The target is a DUF4262 domain-containing protein from Sphingomonadaceae.

Target sequence: MRSMPVSALYTIGNARLGLPELLIIGNFAPPLMASVLNEVGRRMRQADQVPDRDIDIGGAFPIRPRLAGATSRSACTNQVGRFLGHEEYAVVQLLLPDPMGLYPGEAGCDPRYDVPRP

Starting nanobody, numbered sequentially like the target rather than by an antibody scheme: QVQLVESGGGLVQPGGSLRLSCAASGFTISDYIMGWYRQAPGKQRELVARFLSPDRTGYADSVKGRFTISGDNAKNTVYLQMNSLKPEDTAVYYCNADRSRYDDDGSGADYWGQGTQVTVSS

Structure prediction before any mutation:
């Protein structure tokens, strides 16, 4: 975790439903991160479908899902594996756009939004 | 086949105006975040403006108040109205259509136009 100087928030429990756990990385306000995770999680569970397209929850630009790598599970969401008793789950990172609609990794993305994509 | 065709570039004096058009075919612009980027010689390409809907737009600080991005879904076309042009706006302007890149195996894709030259000469 020392190589990730920003905060992370993630869900625990969606994996028991056959759905990915959701992850936000960044130094955003915790209530904001929680509200995004809860709303996307609610929609995902209602649809019983992996969120694999841009998700419009009312902000200026959509939330962008990204399938996280297998190494990211152990680095970013290790409490999920402890909760489940195994590592057979997927993690979808929810990317928040900057005020201009740029996402992490895109050239010119505001540094406050240009978070790691594990 | 997907295509983005930019038009409307040219030579203009400082303080002048131009309107760029980006006509899309092979996909529906309302399914994408549309955008204009620019690249000056020897510089990295930079975002100018992004458009999702008339009230959901974003602009680079250097163009705020001078440039306006808009879309016409019936014509499947995005526009960039450029007013109060300055020499530093000189660049090739590219239209872009962007959506989710859920993974790296090609499940999402950006589309780019060939570019249109804008030259603001003092």
């Amino acid at each position: 975790m020392r190589s990730m100087p920003v905060s992370a928030l993630y869900t625990i429990g969606n994996a028991r439903l056959g759905l990915p756990e959701l992850l936000i990385i960044g130094n955003f306000a915790p209530p904001l991160m929680a509200s995004v995770l809860n709303e996307v999680g609610r929609r995902m569970r209602q649809a019983d479908q992996v969120p694999d397209r841009d998700i419009d929850i009312g902000g200026a630009f959509p939330i962008r899902p990204r399938l996280a790598g297998a190494t990211s599970r152990s680095a970013c969401t290790n409490q999920v594996g402890r909760f489940l008793g195994h590592e057979e789950y997927a993690v979808v990172q929810l990317l928040l756009p900057d005020p201009m609609g740029l996402y992490p990794g895109e050239a010119g993305c505001d540094p406050r939004y240009d978070v790691p994509r594990p | 086949q997907v295509q983005l065709v930019e038009s409307g570039g040219g030579l203009v004096q400082p303080g002048g105006s131009l309107r760029l058009s980006c006509a899309a075919s092979g996909f529906t612009i309302s399914d994408y975040i549309m955008g204009w980027y620019r690249q000056a010689p020897g510089k990295q390409r930079e975002l100018v403006a992004r458009f999702l809907s008339p009230d959901r737009t974003g602009y680079a600080d250097s163009v705020k108040g001078r440039f306006t991005i808009s879309g016409d879904n019936a014509k499947n076309t995005v526009y960039l109205q450029m007013n109060s042009l300055k020499p530093e706006d000189t660049a090739v302007y590219y239209c872009n259509a962007d959506r989710s890149r859920y993974d790296d195996d090609g499940s999402g894709a950006d589309y780019w136009g060939q570019g249109t030259q804008v030259t603001v000469s003092s």

Every structure and binding outcome described here is computed, not measured.

Would a mutant with R56N, S100N and R101S be predicted to bind better or worse than the starting nanobody? Far worse, and it is discarded. In the starting design, binder R56 in CDR2 forms a salt bridge with target D56 and hydrogen-bonds to the backbone of target G59 and A60. In CDR3, S100 rests against target R53, while R101 has no steady partner. The mutant cannot be placed reliably on the target. Losing the salt bridge is a plausible cause, but the swaps are not separated.

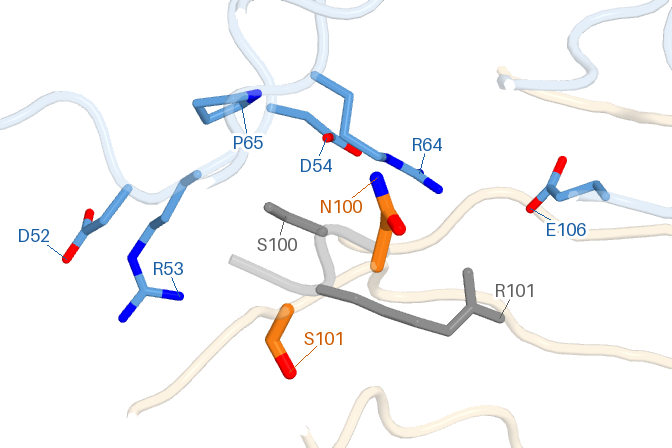
S100N and R101S, overlaid on the earlier pose near target R53, D54 and R64, with old side chains gray, new ones orange and target residues blue. Only one of the repeated predictions is pictured each time, with dashes for its possible hydrogen bonds; the discussion ignores those that don't recur across predictions.

Would leaving L52Y off the panel mean missing a better predicted binder? Yes, modelled binding improves, and this mutant becomes the baseline. The CDR2 leucine lies against target F61 alone, whereas tyrosine also reaches target D56 and P62. Binder R56 gives up its hydrogen bond to target A60 and settles against target G58. A broad, flat ring probably covers this phenylalanine and proline surface more fully than leucine can.

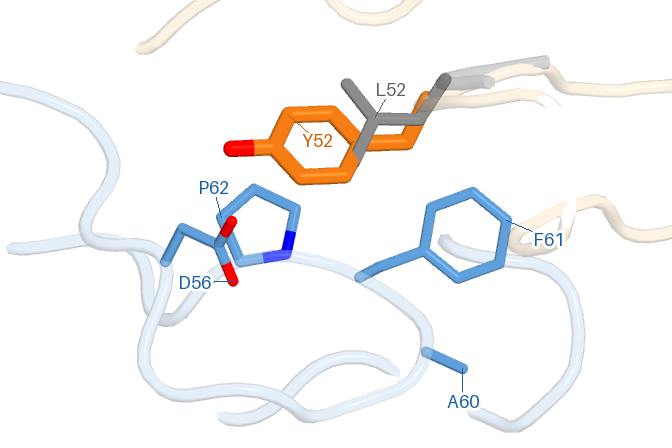
L52Y beside target D56, F61 and P62.

Should we expect Y52F to leave binding intact, or change it? Predicted binding stays about the same, so the baseline keeps its tyrosine. Phenylalanine meets the same target residues, D56, F61 and P62. This suggests that the ring does the work and the hydroxyl adds little.

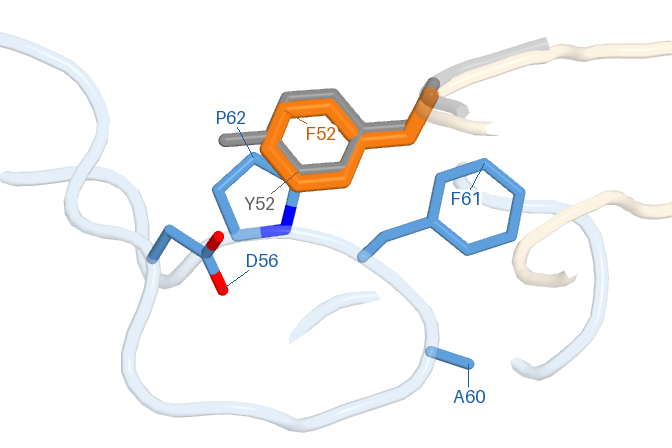
Y52F beside target D56, F61 and P62.

How does a mutant with P54E, Y59T and D103N fare against the baseline? It is predicted to fare better, and all three swaps are carried forward. In CDR2, position 54 has no steady contact before or after, and 59 still only grazes target M100. In CDR3, N103 sits more snugly against target L67 than aspartate does, while binder R56 loses its contact with target G58. A neutral amide may suit a leucine neighbour better than a charge, but no single swap can take the credit.

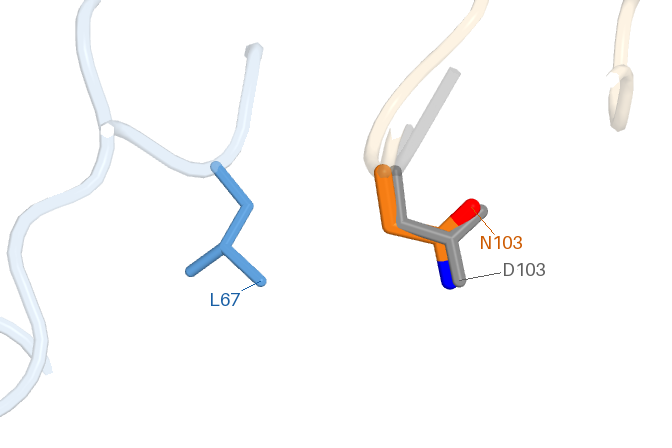
D103N next to target L67.

Is predicted binding lower or higher after T57L, D98E and S100R? Much lower, and the baseline stands. Binder T57 only brushes target F61, and D98 pairs with target R64. The small S100 now nestles against target R53 and R64, hydrogen-bonding with target D54 and P65. The mutant has no dependable placement. An arginine among those target arginines could bring both crowding and repulsion, though the other swaps may contribute.

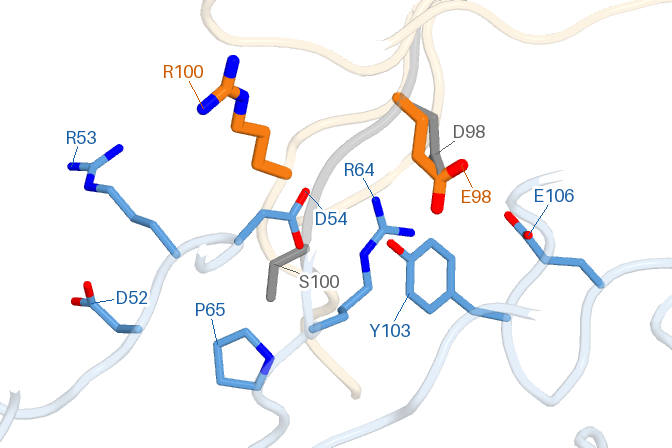
S100R and D98E, overlaid on the earlier pose near target R53, R64 and E106.

In which direction do R56I, R99W and Y102W shift predicted affinity? Sharply downward, so none is kept. Binder R99 is peripheral, but R56 supplies the bridge to target D56. Binder Y102 lies among target V50, D52, P65, R66, L67 and V92, its backbone hydrogen-bonded to that of L67. No trustworthy complex emerges. Isoleucine cannot form the bridge, and tryptophan may be too large for the tyrosine's site.

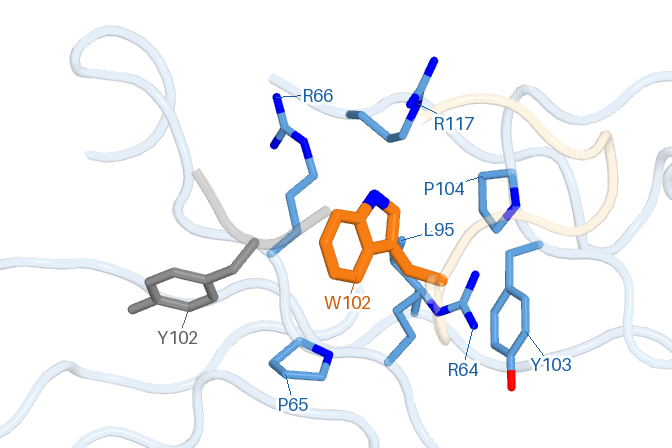
Y102W, overlaid on the earlier pose near target R64, P65 and R66.

Would a mutant with I33Y, T57Y and D104S bind better or worse than the baseline in the model? Far worse, and it is set aside. Binder I33, in CDR1, fits against target F61, P62 and Y103, while T57 has little contact and D104 none that lasts. The mutant's position is uncertain. Tyrosine may overfill the space at 33, although that swap is not tested alone.

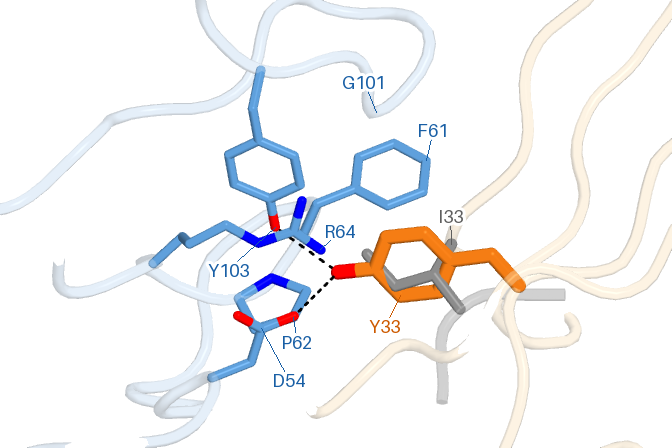
I33Y near target F61, P62 and Y103.

Would dropping the mutant with I33V, F51W and R56L mean missing a better predicted binder? No, drop it; modelled binding declines steeply. Valine shortens the side chain facing target F61, P62 and Y103, tryptophan enlarges a CDR2 residue that only skims target F61, and leucine removes the charge that pairs with target D56. With no credible arrangement to inspect, the blame cannot be divided, though every mutant so far lacking binder R56 does badly.

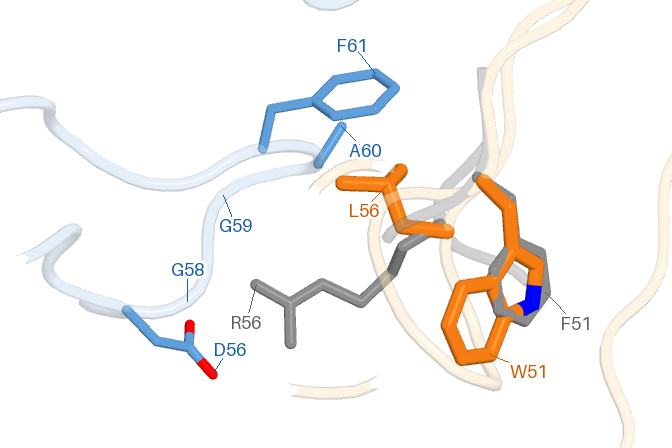
R56L and F51W, overlaid on the earlier pose near target D56, A60 and F61.

Should we expect G58M to preserve binding, or change it? It is predicted to change it greatly for the worse, and glycine stays. This CDR2 glycine lies just within reach of target F61, P99 and M100, whereas methionine only grazes M100. Binder I33 loses target F61 and P62, and framework residue L47 loses target M100. New contacts, from binder D31 to target R53 and binder Y52 to target G101, do not compensate. The added side chain seems to push the binder off its hydrophobic footing.

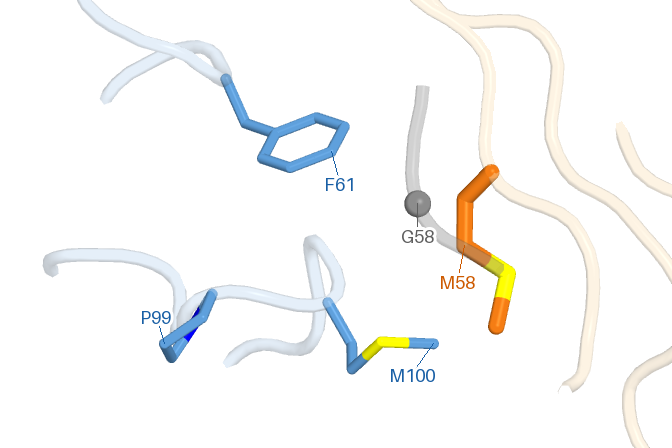
G58M near target F61, P99 and M100.

How does the D98N mutant fare against the baseline? It fares better in the prediction and becomes the new baseline. The CDR3 aspartate forms a salt bridge with target R64 but also sits near the like charge of target E106. Asparagine keeps a hydrogen bond to R64 without that repulsion. Further along the loop, binder D104 gains a backbone hydrogen bond to target R66, and D105 a salt bridge with target R117. Giving up a salt bridge can apparently pay when the same charge has an unfavorable neighbour.

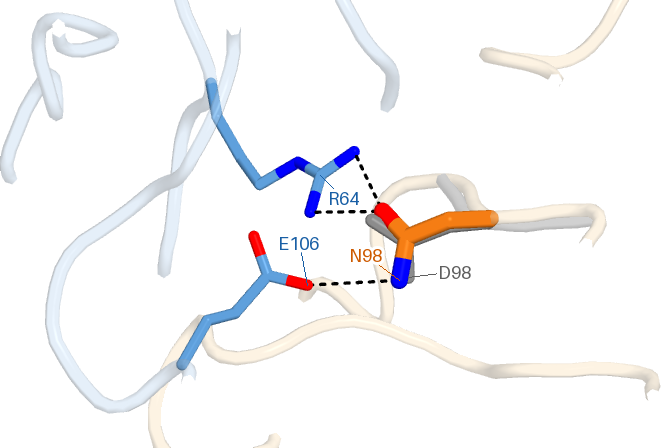
D98N with target R64 and E106.

Is modelled binding lower or higher after S100N, G106D and G108D? Neither; it is essentially the same, and the baseline is unchanged. Binder N100 keeps target R64 and P65 but loses R53 and D54. The CDR3 glycines touch the target only lightly, and the aspartates replacing them find no steady partner. Binder D104 and D105 also lose their bonds to target R66 and R117. The contacts do not explain why these losses cost so little.

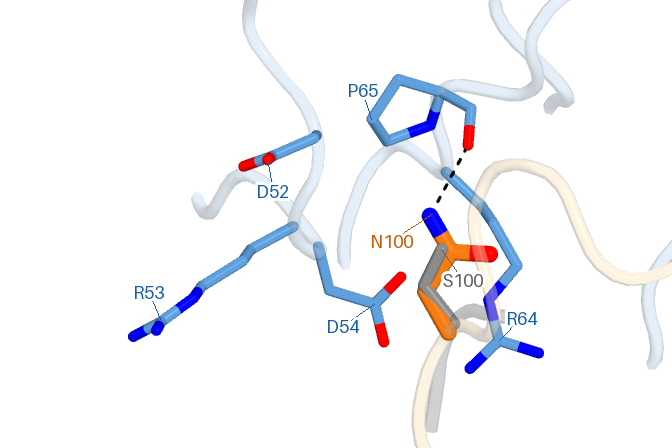
S100N near target R53, D54, R64 and P65.

Which way do Y52L, N103P and D110E move predicted affinity? Far downward, and the mutant is discarded. Leucine at 52 again reaches only target F61. Proline at 103 trades a light touch on target L67 for one on P65, and E110 in CDR3 escapes the aspartate's closeness to target E106. Binder N98 loses its hydrogen bond to target R64, while R50 and S100 lose packing against target G101 and R53, respectively. Undoing the earlier gain at 52 probably hurts, and proline may distort CDR3.

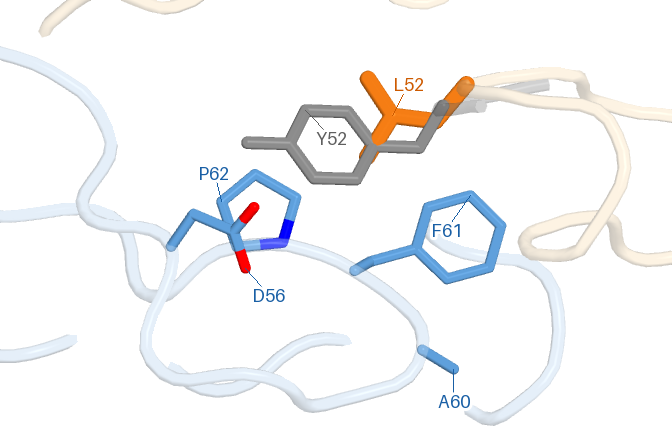
Y52L beside target D56, F61 and P62.

Would the Y52E mutant be expected to bind better or worse than the baseline? Far worse, so tyrosine remains. The ring's contacts with target D56, F61 and P62 vanish, glutamate finds no lasting partner, and the binder adopts a different pose. A negative charge is probably ill suited to a largely nonpolar patch bordered by an aspartate.

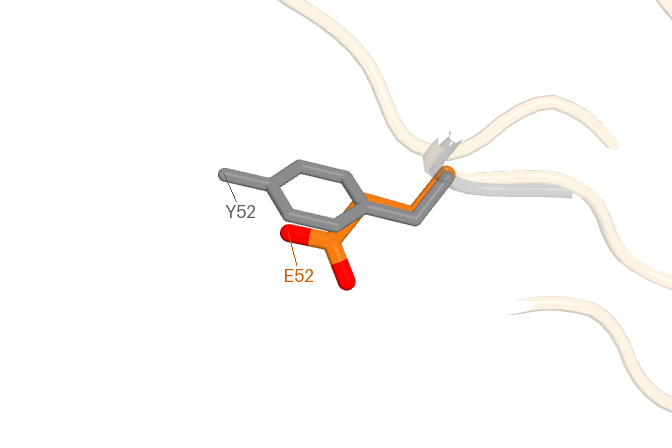
Y52E, with the old binder overlaid on the new pose and no target residue close enough to draw.

Would omitting the mutant with Y52I, T57R and N98D mean missing a better predicted binder? No, its computed binding is much weaker. It removes the ring over target F61 and P62, puts a long, charged side chain where threonine skims target F61 and P99, and restores the acid near target E106. It cannot be positioned with confidence. Giving up both the ring and the amide, each helpful alone, likely contributes.

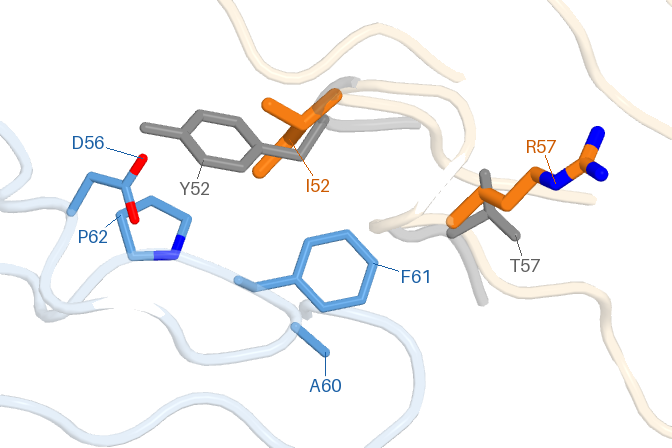
Y52I and T57R near target D56, F61 and P62.

Should we expect I33E to leave binding as it is, or alter it? Predicted binding becomes far worse, and isoleucine is retained. Binder I33 sits against the rings of target F61, P62 and Y103, and with glutamate no reliable complex is found. Since this swap comes alone, it points to a need for nonpolar packing here, where burying a charge would be costly.

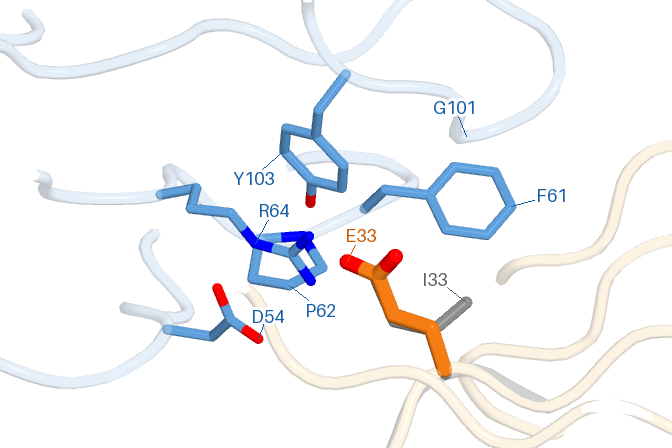
I33E, overlaid on the earlier pose near target F61, P62 and Y103.

How does a mutant with I33P, T59Q and D105Y compare with the baseline? It fares far worse in the model and goes no further. Binder T59 hardly meets target M100, but the other swaps remove the isoleucine against target F61, P62 and Y103 and the acid paired with target R117. The binding arrangement is left unresolved. Proline may also disturb the CDR1 backbone, though its share of the loss is unknown.

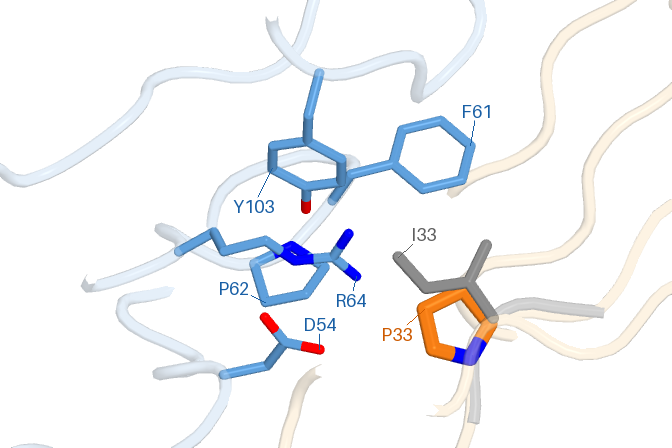
I33P, overlaid on the earlier pose near target F61, P62 and Y103.

Is computed binding lower or higher after Y52P, T59Y and D104S? Much lower, and the baseline holds. Proline at 52 keeps target F61 but not D56 or P62, tyrosine at 59 still just brushes target M100, and S104 lacks the backbone hydrogen bond to target R66. Binder I33 also loses target F61, S100 loses target R53, and D105 loses its salt bridge to target R117. The missing aromatic ring is a likely factor, but it is not isolated here.

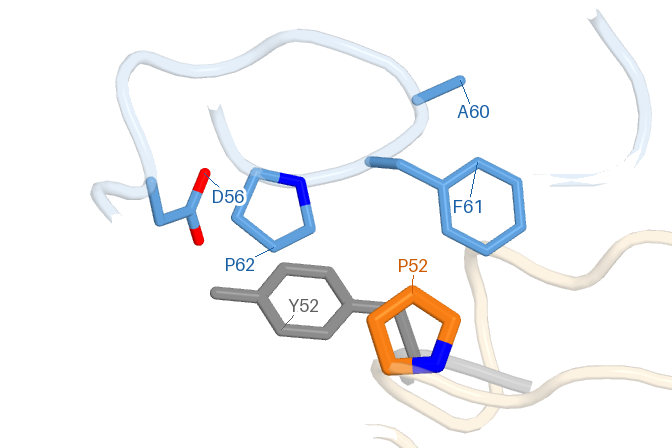
Y52P beside target D56, F61 and P62.

In which direction is G58Y predicted to shift affinity? Steeply downward, so glycine stays. Binder G58 lies beside target F61, P99 and M100, and the tyrosine mutant finds no convincing fit. Together with the methionine result, this suggests that there is no room for a large side chain, or that the backbone needs glycine's flexibility.

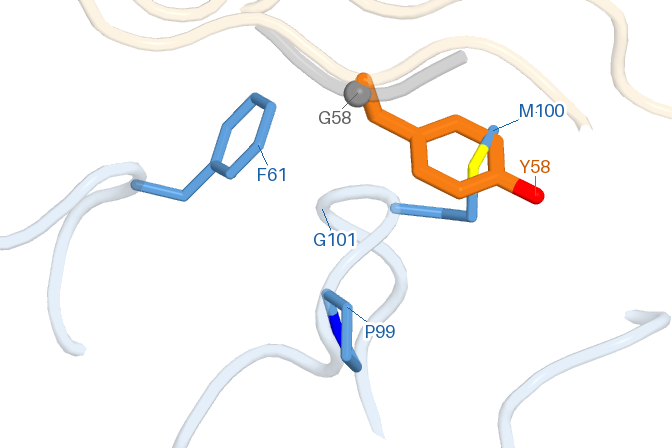
G58Y, overlaid on the earlier pose near target F61, P99 and M100.

Would a mutant with R50H, T59I and S100Y be predicted to bind better or worse than the baseline? Far worse, and it is not adopted. Binder R50, in CDR2, lies against target F61 and G101, hydrogen-bonds to the G101 backbone and forms a salt bridge with target E106. T59 is marginal, while S100 sits close against target R53 and R64. The mutant's placement is unreliable. Histidine lacks arginine's reach and dependable charge, and tyrosine may crowd position 100, so either could be responsible.

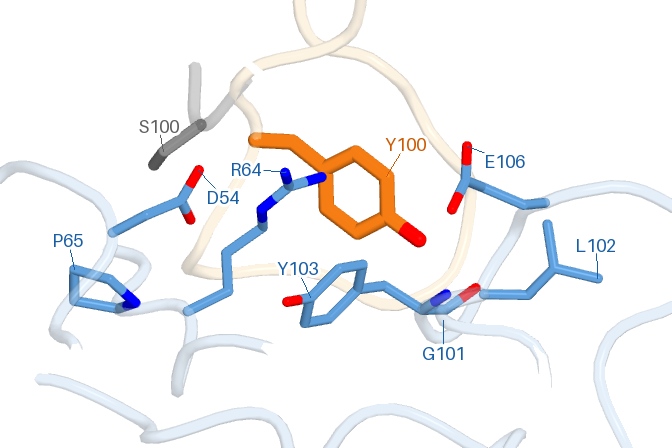
S100Y, overlaid on the earlier pose near target D54, R64 and P65.

The best design overall carries L52Y, P54E, Y59T, D98N and D103N. It is predicted to bind far better than the starting nanobody, and its interface is modelled with confidence.

Its sequence is: QVQLVESGGGLVQPGGSLRLSCAASGFTISDYIMGWYRQAPGKQRELVARFYSEDRTGTADSVKGRFTISGDNAKNTVYLQMNSLKPEDTAVYYCNANRSRYNDDGSGADYWGQGTQVTVSS

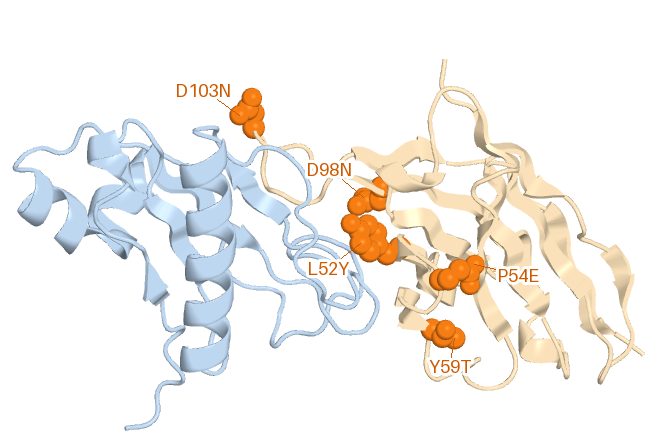
The whole final complex, with the target pale blue, the binder pale orange and side chains that differ from the start as orange spheres.

For this target, the predictions favor nonpolar cover over its F61 and P62: isoleucine at binder position 33 and an aromatic ring, tyrosine or phenylalanine, at 52. They favor glycine at binder 58, and a neutral amide at 98 that can bond to target R64 without repelling target E106.

The modelled interface also rests on binder R50 and R56, paired with target E106 and D56, on L47 against target M100 and L102, and on Y102 beside target P65, L67 and V92. None of these is tested alone. Binder 100 appears to suit a small polar residue, serine or asparagine, while the bonds made by binder D104 and D105 seem less essential.

The clearest things to avoid are a negative charge at binder 33 or 52 and bulk at 58. Replacing R50, R56 or Y102, or putting a large residue at 100, also looks risky, though that evidence comes only from combined swaps.